Interviewer: The target is a MIP18 family-like domain-containing protein from Sphingobacteriaceae.

Target sequence: MASFDITDPNSFLKEQMMETLRLVMDPELHINIIDLGLVYGIEIEAPKKRVKVEMTLSSSYCPMGESIVSAVKNCIEGHYEGYEATVDLVWEPVWSYDSITDEGKRLLGL

Starting minibinder: SNPLYNAVEELLEKNNLDIPKEVLLRFLAEASPEERDDVLVEFLANQARVDPKYAKEILEILKKEADPKSERAKKAIRIVEEVIKEN

Predicted structure:
Amino acid sequence: MASFDITDPNSFLKEQMMETLRLVMDPELHINIIDLGLVYGIEIEAPKKRVKVEMTLSSSYCPMGESIVSAVKNCIEGHYEGYEATVDLVWEPVWSYDSITDEGKRLLGL
Amino acid sequence: SNPLYNAVEELLEKNNLDIPKEVLLRFLAEASPEERDDVLVEFLANQARVDPKYAKEILEILKKEADPKSERAKKAIRIVEEVIKEN
């Protein structure tokens, strides 16, 4: 079965937003947050033009955490006119190297 | 050789809509041959909602290239017409 459902009117938008978030870079690793596996999901309330980005950080001690969260919000709101984005920082599941995509591993030399 | 796909690709390329194009191609790669026109029609309705400045051009693509007997295409046309009216 395909990983998406075209009968869900948010399917394309959700995937477009995920791809757009590849523009948000981890400033220490210089690799985008999608390939680092930091984004766990996107929930869209399309009639209200609201989106919640569920994501984590590589550590609860990440000093750049607020900057990354702000960049995610600004990235979505700057590319999707009229949308209000909020970031929901979560700590489960715990982020690990297994969260990194194959492309992320290639970019990091792993 | 798919006229609907060609029209959609032209819209995306001339307007430098790289991210929507990448997502469309991913969806098309997972679709069966019988589903491809449905994917293209739903994509166009989505793009009109996301970016209403393209809604008139999208409407022309749907009317010209989509199957006029397709219930999904007829629904997409109504959606895009409503976007135009609201914007």

All structures and binding effects here are model predictions, not experimental findings.

In the first trial, which way does F27R shift affinity?

Designer: Upward; affinity likely rises. Phe27, on binder helix 2, lies against target residues including Phe4, Phe12 and Glu15. In a shifted pose, arginine keeps Phe4, forms a salt bridge with Glu15 and hydrogen-bonds to the target backbone at Ala2 and Ser3. Its long stem and charged tip probably suit this mixed surface. This becomes the reference, the design to build on and beat.

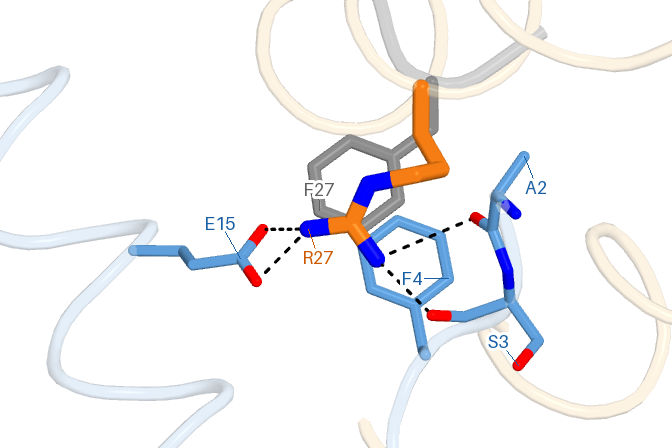
F27R, with the old side chain gray, the new one orange, and target Ala2, Ser3, Phe4 and Glu15 blue. Only one of the repeated predictions is pictured each time, with dashes for its possible hydrogen bonds; only those that persist from model to model count as bonds in the text.

Interviewer: Where does N46L/I79G stand against that reference?

Designer: Far behind in predicted binding. On binder helix 3, Asn46 hydrogen-bonds to the backbone of target Asp5; leucine instead meets target Phe12 and Leu13 as the pose moves. On helix 5, glycine loses Ile79's contact with target Ile6. Either substitution could be responsible.

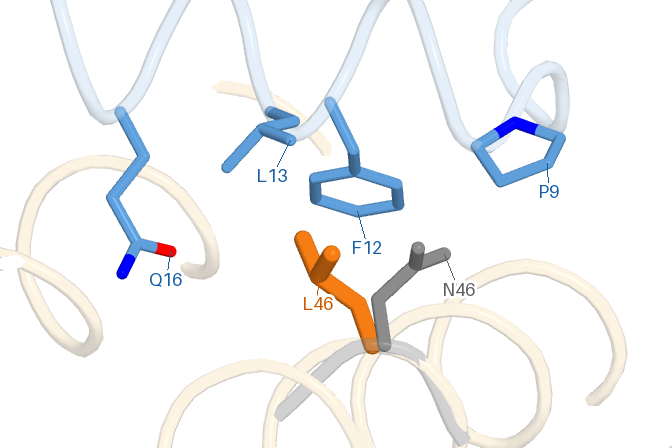
N46L with target Pro9, Phe12, Leu13 and Gln16.

Interviewer: Is complex formation favoured by R26Y/N46Y?

Designer: Strongly disfavoured, the model predicts. The binder gives up Arg26, which pairs with target Glu19, and Asn46, which bonds to the target backbone. No reliable pose emerges, so what the tyrosines touch is unknown.

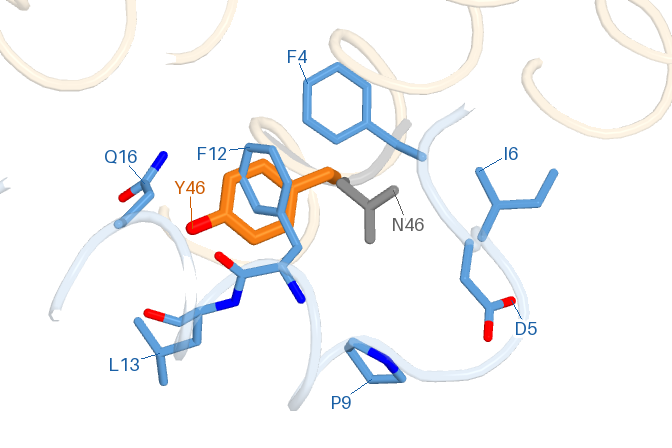
N46Y overlaid on the reference pose, with target Phe4, Asp5, Ile6 and Phe12.

Interviewer: Does P20L/E42I bind more tightly?

Designer: No; predicted binding is much weaker. In the reference, binder Pro20 touches target Gln16, and binder Glu42 hydrogen-bonds to the backbone of target Phe4. Isoleucine's side chain cannot make that bond, a plausible cost, though the variant's placement is uncertain.

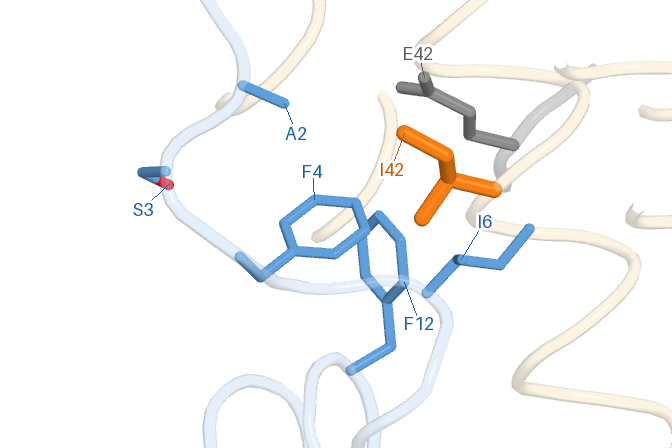
E42I with target Ser3, Phe4 and Ile6.

Interviewer: Which way does F43M move affinity?

Designer: Downward; affinity likely drops. Binder Phe43, on helix 3, touches both Phe4 and Phe12 of the target, while methionine here reaches only Phe12. A broad, rigid ring probably fits these aromatic neighbours better than a flexible chain.

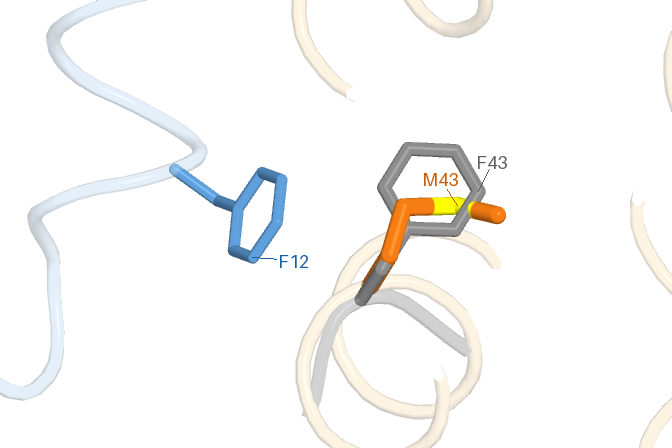
F43M with target Phe12.

Interviewer: Where does E22R/R49Q stand?

Designer: Ahead in predicted binding, and both substitutions carry forward. Arginine at binder position 22 keeps contact with target Glu19 while removing a close pairing of negative charges. Binder Gln49, like the arginine it replaces, bonds to the backbone of target Ile6 and touches Pro9. Relief of repulsion is a reasonable explanation, but neither substitution is tested alone.

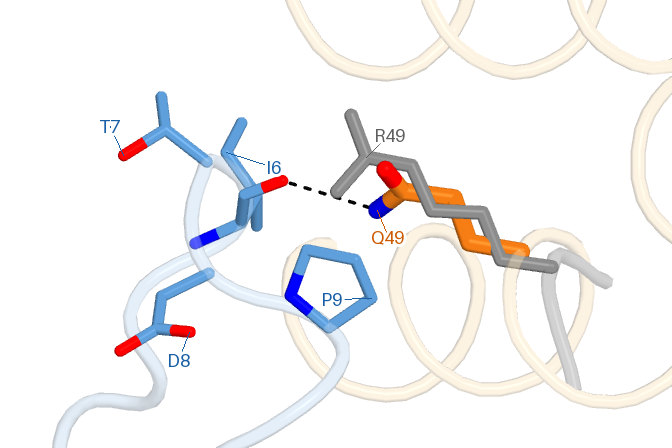
R49Q with target Ile6, Thr7, Asp8 and Pro9.

Interviewer: Does L24S/E35R favour the complex?

Designer: It is predicted to disfavour it heavily. Both original residues only graze the target. Binder Arg35 gains a hydrogen bond to the backbone of target Ala2, but binder Arg27 loses its own, so the arginines may compete. Serine at 24 might also weaken helix 2.

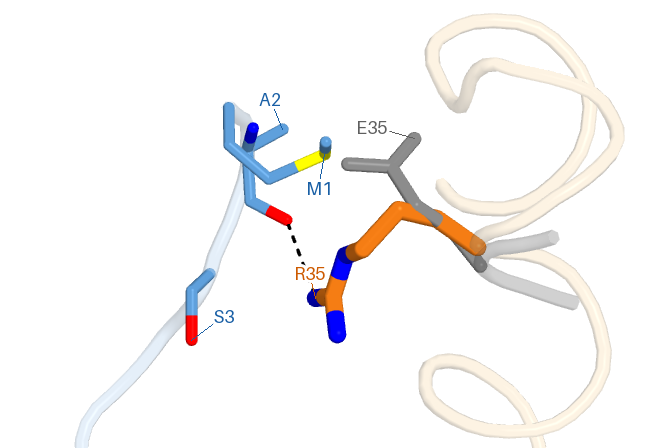
E35R with target Met1, Ala2 and Ser3.

Interviewer: Is I19S/N46H a tighter binder?

Designer: No; computed binding is far weaker. Binder Ile19 rests against target Gln16 and Glu19, and serine offers much less surface. Histidine may not reproduce Asn46's bond to the target backbone. Without a dependable pose, both ideas remain guesses.

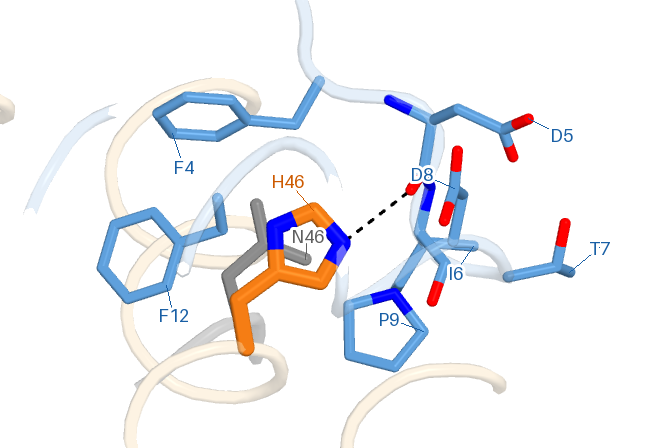
N46H with target Phe4, Asp5, Ile6 and Phe12.

Interviewer: In which direction does E42S/N46F take affinity?

Designer: Sharply downward, in the prediction. The original residues' bonds to the target backbone at Phe4 and Asp5 disappear. The binder shifts, with Ser42 against target Thr7 and Phe46 against target Phe12, Leu13 and Gln16. The new packing apparently cannot replace the hold on the target's N-terminal loop.

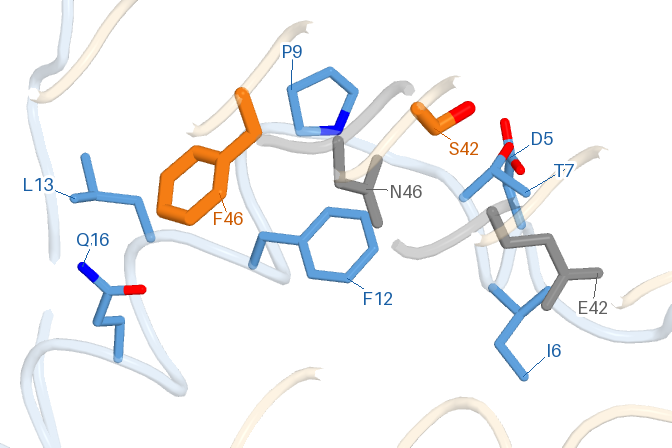
E42S/N46F with target Thr7, Phe12, Leu13 and Gln16.

Interviewer: How does P20L/Q47L compare with the reference?

Designer: It falls behind in modelled binding. Binder Leu20 keeps proline's contact with target Gln16 and adds Phe12, but binder Leu47 loses glutamine's hydrogen bond to Gln16. Extra nonpolar contact may not repay the loss of that polar partner.

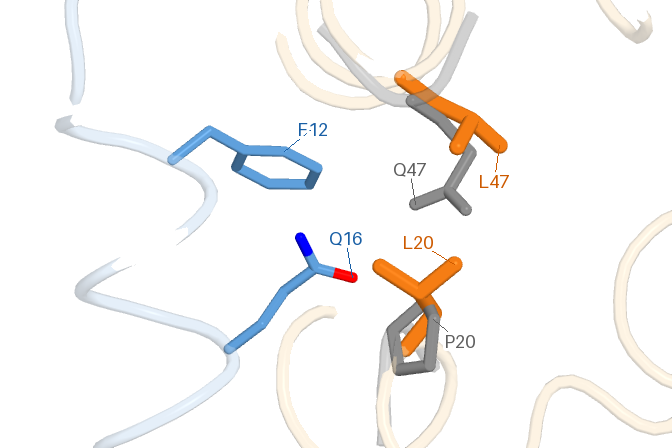
P20L/Q47L with target Phe12 and Gln16.

Interviewer: Is association favoured or disfavoured by F43M/N46V?

Designer: Disfavoured, by the prediction. This time binder Met43 keeps both target phenylalanines. Binder Val46 touches target Phe4, Ile6 and Phe12 but lacks the bond to Asp5. Since F43M alone is already a setback, valine's own effect is unclear.

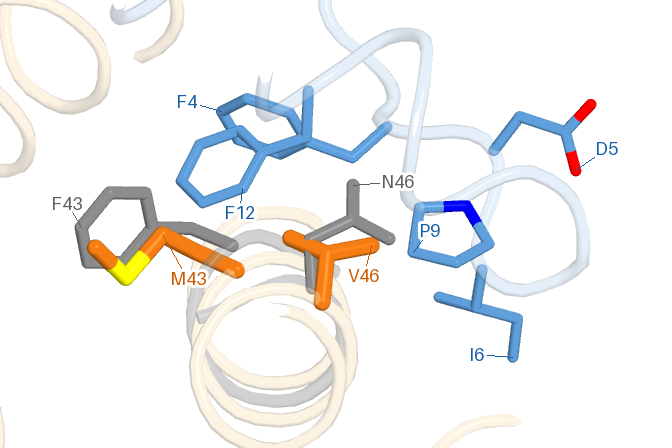
F43M/N46V with target Phe4, Asp5, Ile6 and Phe12.

Interviewer: Does Y5L/Q49M tighten binding?

Designer: No; binding is expected to weaken. Binder position 5, on helix 1, has no lasting target contact with either residue. Binder Met49 stays beside target Ile6 and Pro9 but loses glutamine's backbone hydrogen bond. Arginine makes that bond too, suggesting that a donor is useful here, though an indirect effect of Y5L remains possible.

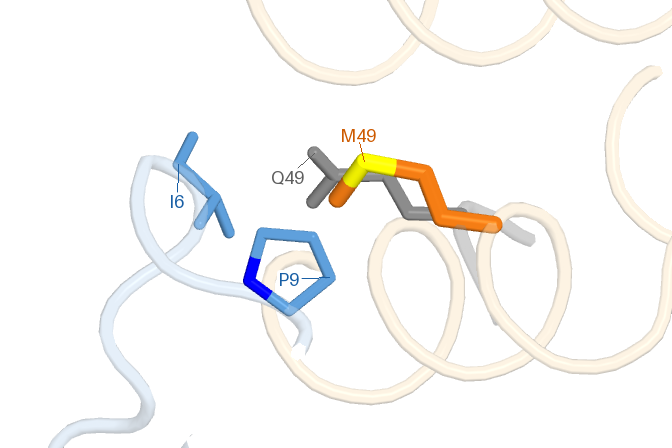
Q49M with target Ile6 and Pro9.

Interviewer: Which way does affinity go with E30K/N46L?

Designer: Upward, in the model, making this the new reference. Binder Leu46 trades asparagine's hydrogen bond for a seat among target Phe4, Asp5, Ile6, Pro9 and Phe12, a largely nonpolar patch. Binder Lys30 settles against target Ala2, which glutamate only brushes. The credit cannot be divided, but the earlier N46L/I79G loss may owe more to the glycine than to leucine.

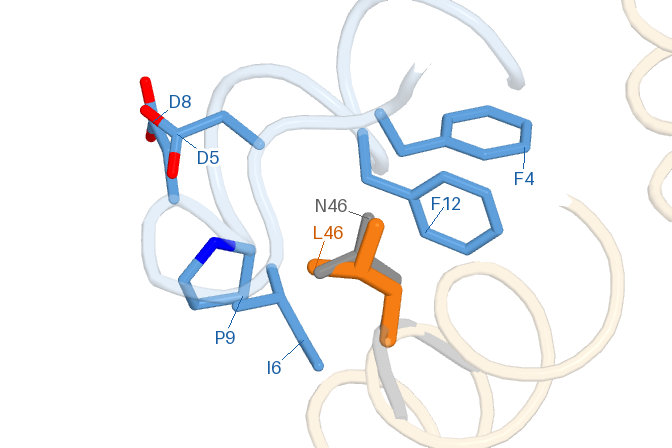
N46L with target Phe4, Asp5, Ile6, Pro9 and Phe12.

Interviewer: Where does R27G/L46V stand?

Designer: Far behind the reference in predicted affinity. Glycine removes binder Arg27's salt bridge and its bonds to the target backbone, while the shorter valine retains only target Phe12. The pose shifts, probably because both changes loosen the grip on the target's loop.

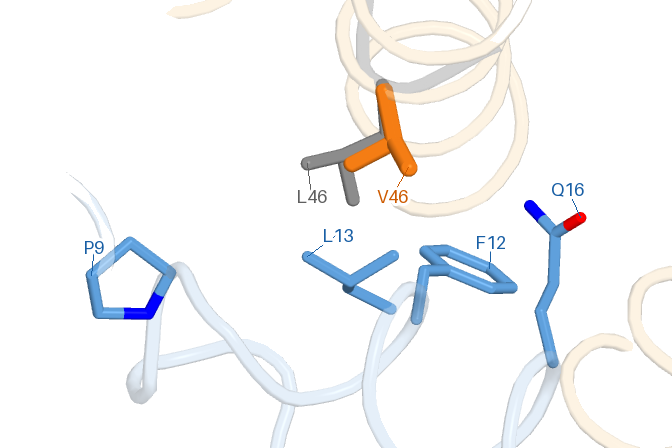
L46V with target Pro9, Phe12, Leu13 and Gln16.

Interviewer: Does L46Q/V50L favour complex formation?

Designer: The prediction strongly disfavours it. Of leucine's partners, binder Gln46 keeps only target Phe12. Enlarging binder Val50 exchanges target Pro9 for Leu13 while retaining Phe12. A long polar side chain at 46 may fit poorly, although position 50 could contribute.

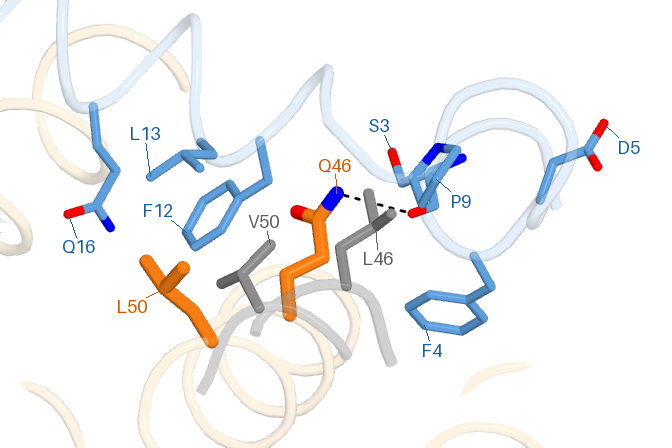
L46Q/V50L with target Phe4, Pro9, Phe12 and Leu13.

Interviewer: Does Q47M/R72F bind more tightly than the reference?

Designer: No; modelled binding is weaker. Phe72, on binder helix 5, makes fuller contact with target Ile6 than arginine does, but binder Met47 loses the hydrogen bond to target Gln16. Both trials that replace Gln47 fall behind, hinting that this bond matters.

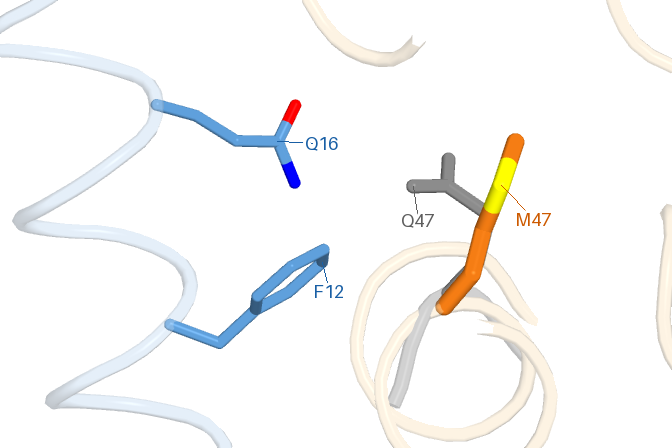
Q47M with target Phe12 and Gln16.

Interviewer: How does E34S/L46Q shift affinity?

Designer: Steeply downward, the model predicts. Neither residue at binder position 34 steadily touches the target. Binder Gln46 again keeps only target Phe12, and the pose moves. Large losses with different accompanying substitutions point toward L46Q as the likely cause.

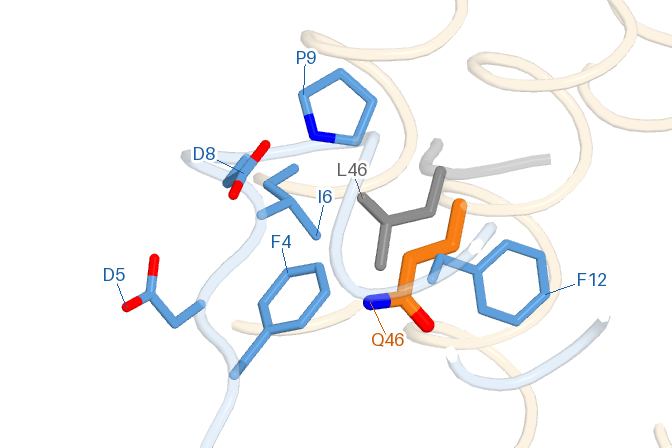
L46Q with target Phe4, Ile6, Pro9 and Phe12.

Interviewer: Where does E42Y/A76L stand?

Designer: Far behind in computed binding. Binder Glu42 hydrogen-bonds to target Ser3 and the Phe4 backbone; tyrosine instead lies against target Pro9 and Phe12 in an altered pose. Binder Leu76 loses alanine's faint contact with target Ile6. The missing bonds may explain this, though added bulk at 76 could also disturb the binder.

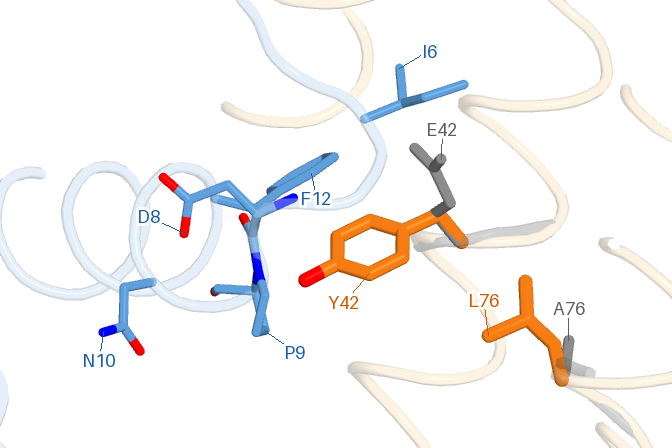
E42Y/A76L with target Ile6, Pro9 and Phe12.

Interviewer: Which design is best overall?

Designer: The one carrying E22R/F27R/E30K/N46L/R49Q. Its predicted binding is far better than the starting design's, and its interface is modelled with confidence.

Final sequence: SNPLYNAVEELLEKNNLDIPKRVLLRRLAKASPEERDDVLVEFLALQAQVDPKYAKEILEILKKEADPKSERAKKAIRIVEEVIKEN

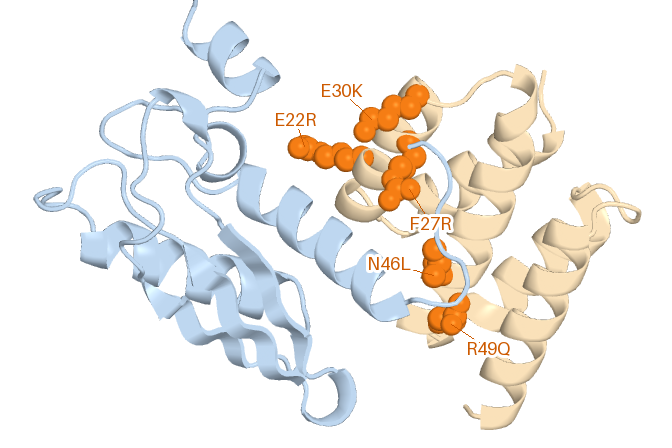
The final complex, with the target pale blue, the binder pale orange and side chains that differ from the start as orange spheres.

Interviewer: What does this target want from a binder?

Designer: The predictions favour hydrogen bonds to the target's N-terminal loop, combined with nonpolar cover for its Phe4, Ile6, Pro9 and Phe12. On binder helix 3, that means an aromatic ring at 43, leucine at 46, and hydrogen-bonding side chains at 42 and 49, with Gln47 reaching Gln16 on the target's helix.

On binder helix 2, they favour arginine at 27, linking the loop to target Glu15, and positive charge at 22 and 26, near target Glu19. Binder Ile19, Val50 and Ile79 add nonpolar support.

They discourage methionine at 43, glutamine or rings at 46, nonpolar replacements at 42, 47 and 49, and trimming contact residues to glycine or serine. Only the preferences at 27 and 43 rest on single substitutions; the rest are inferred from pairs.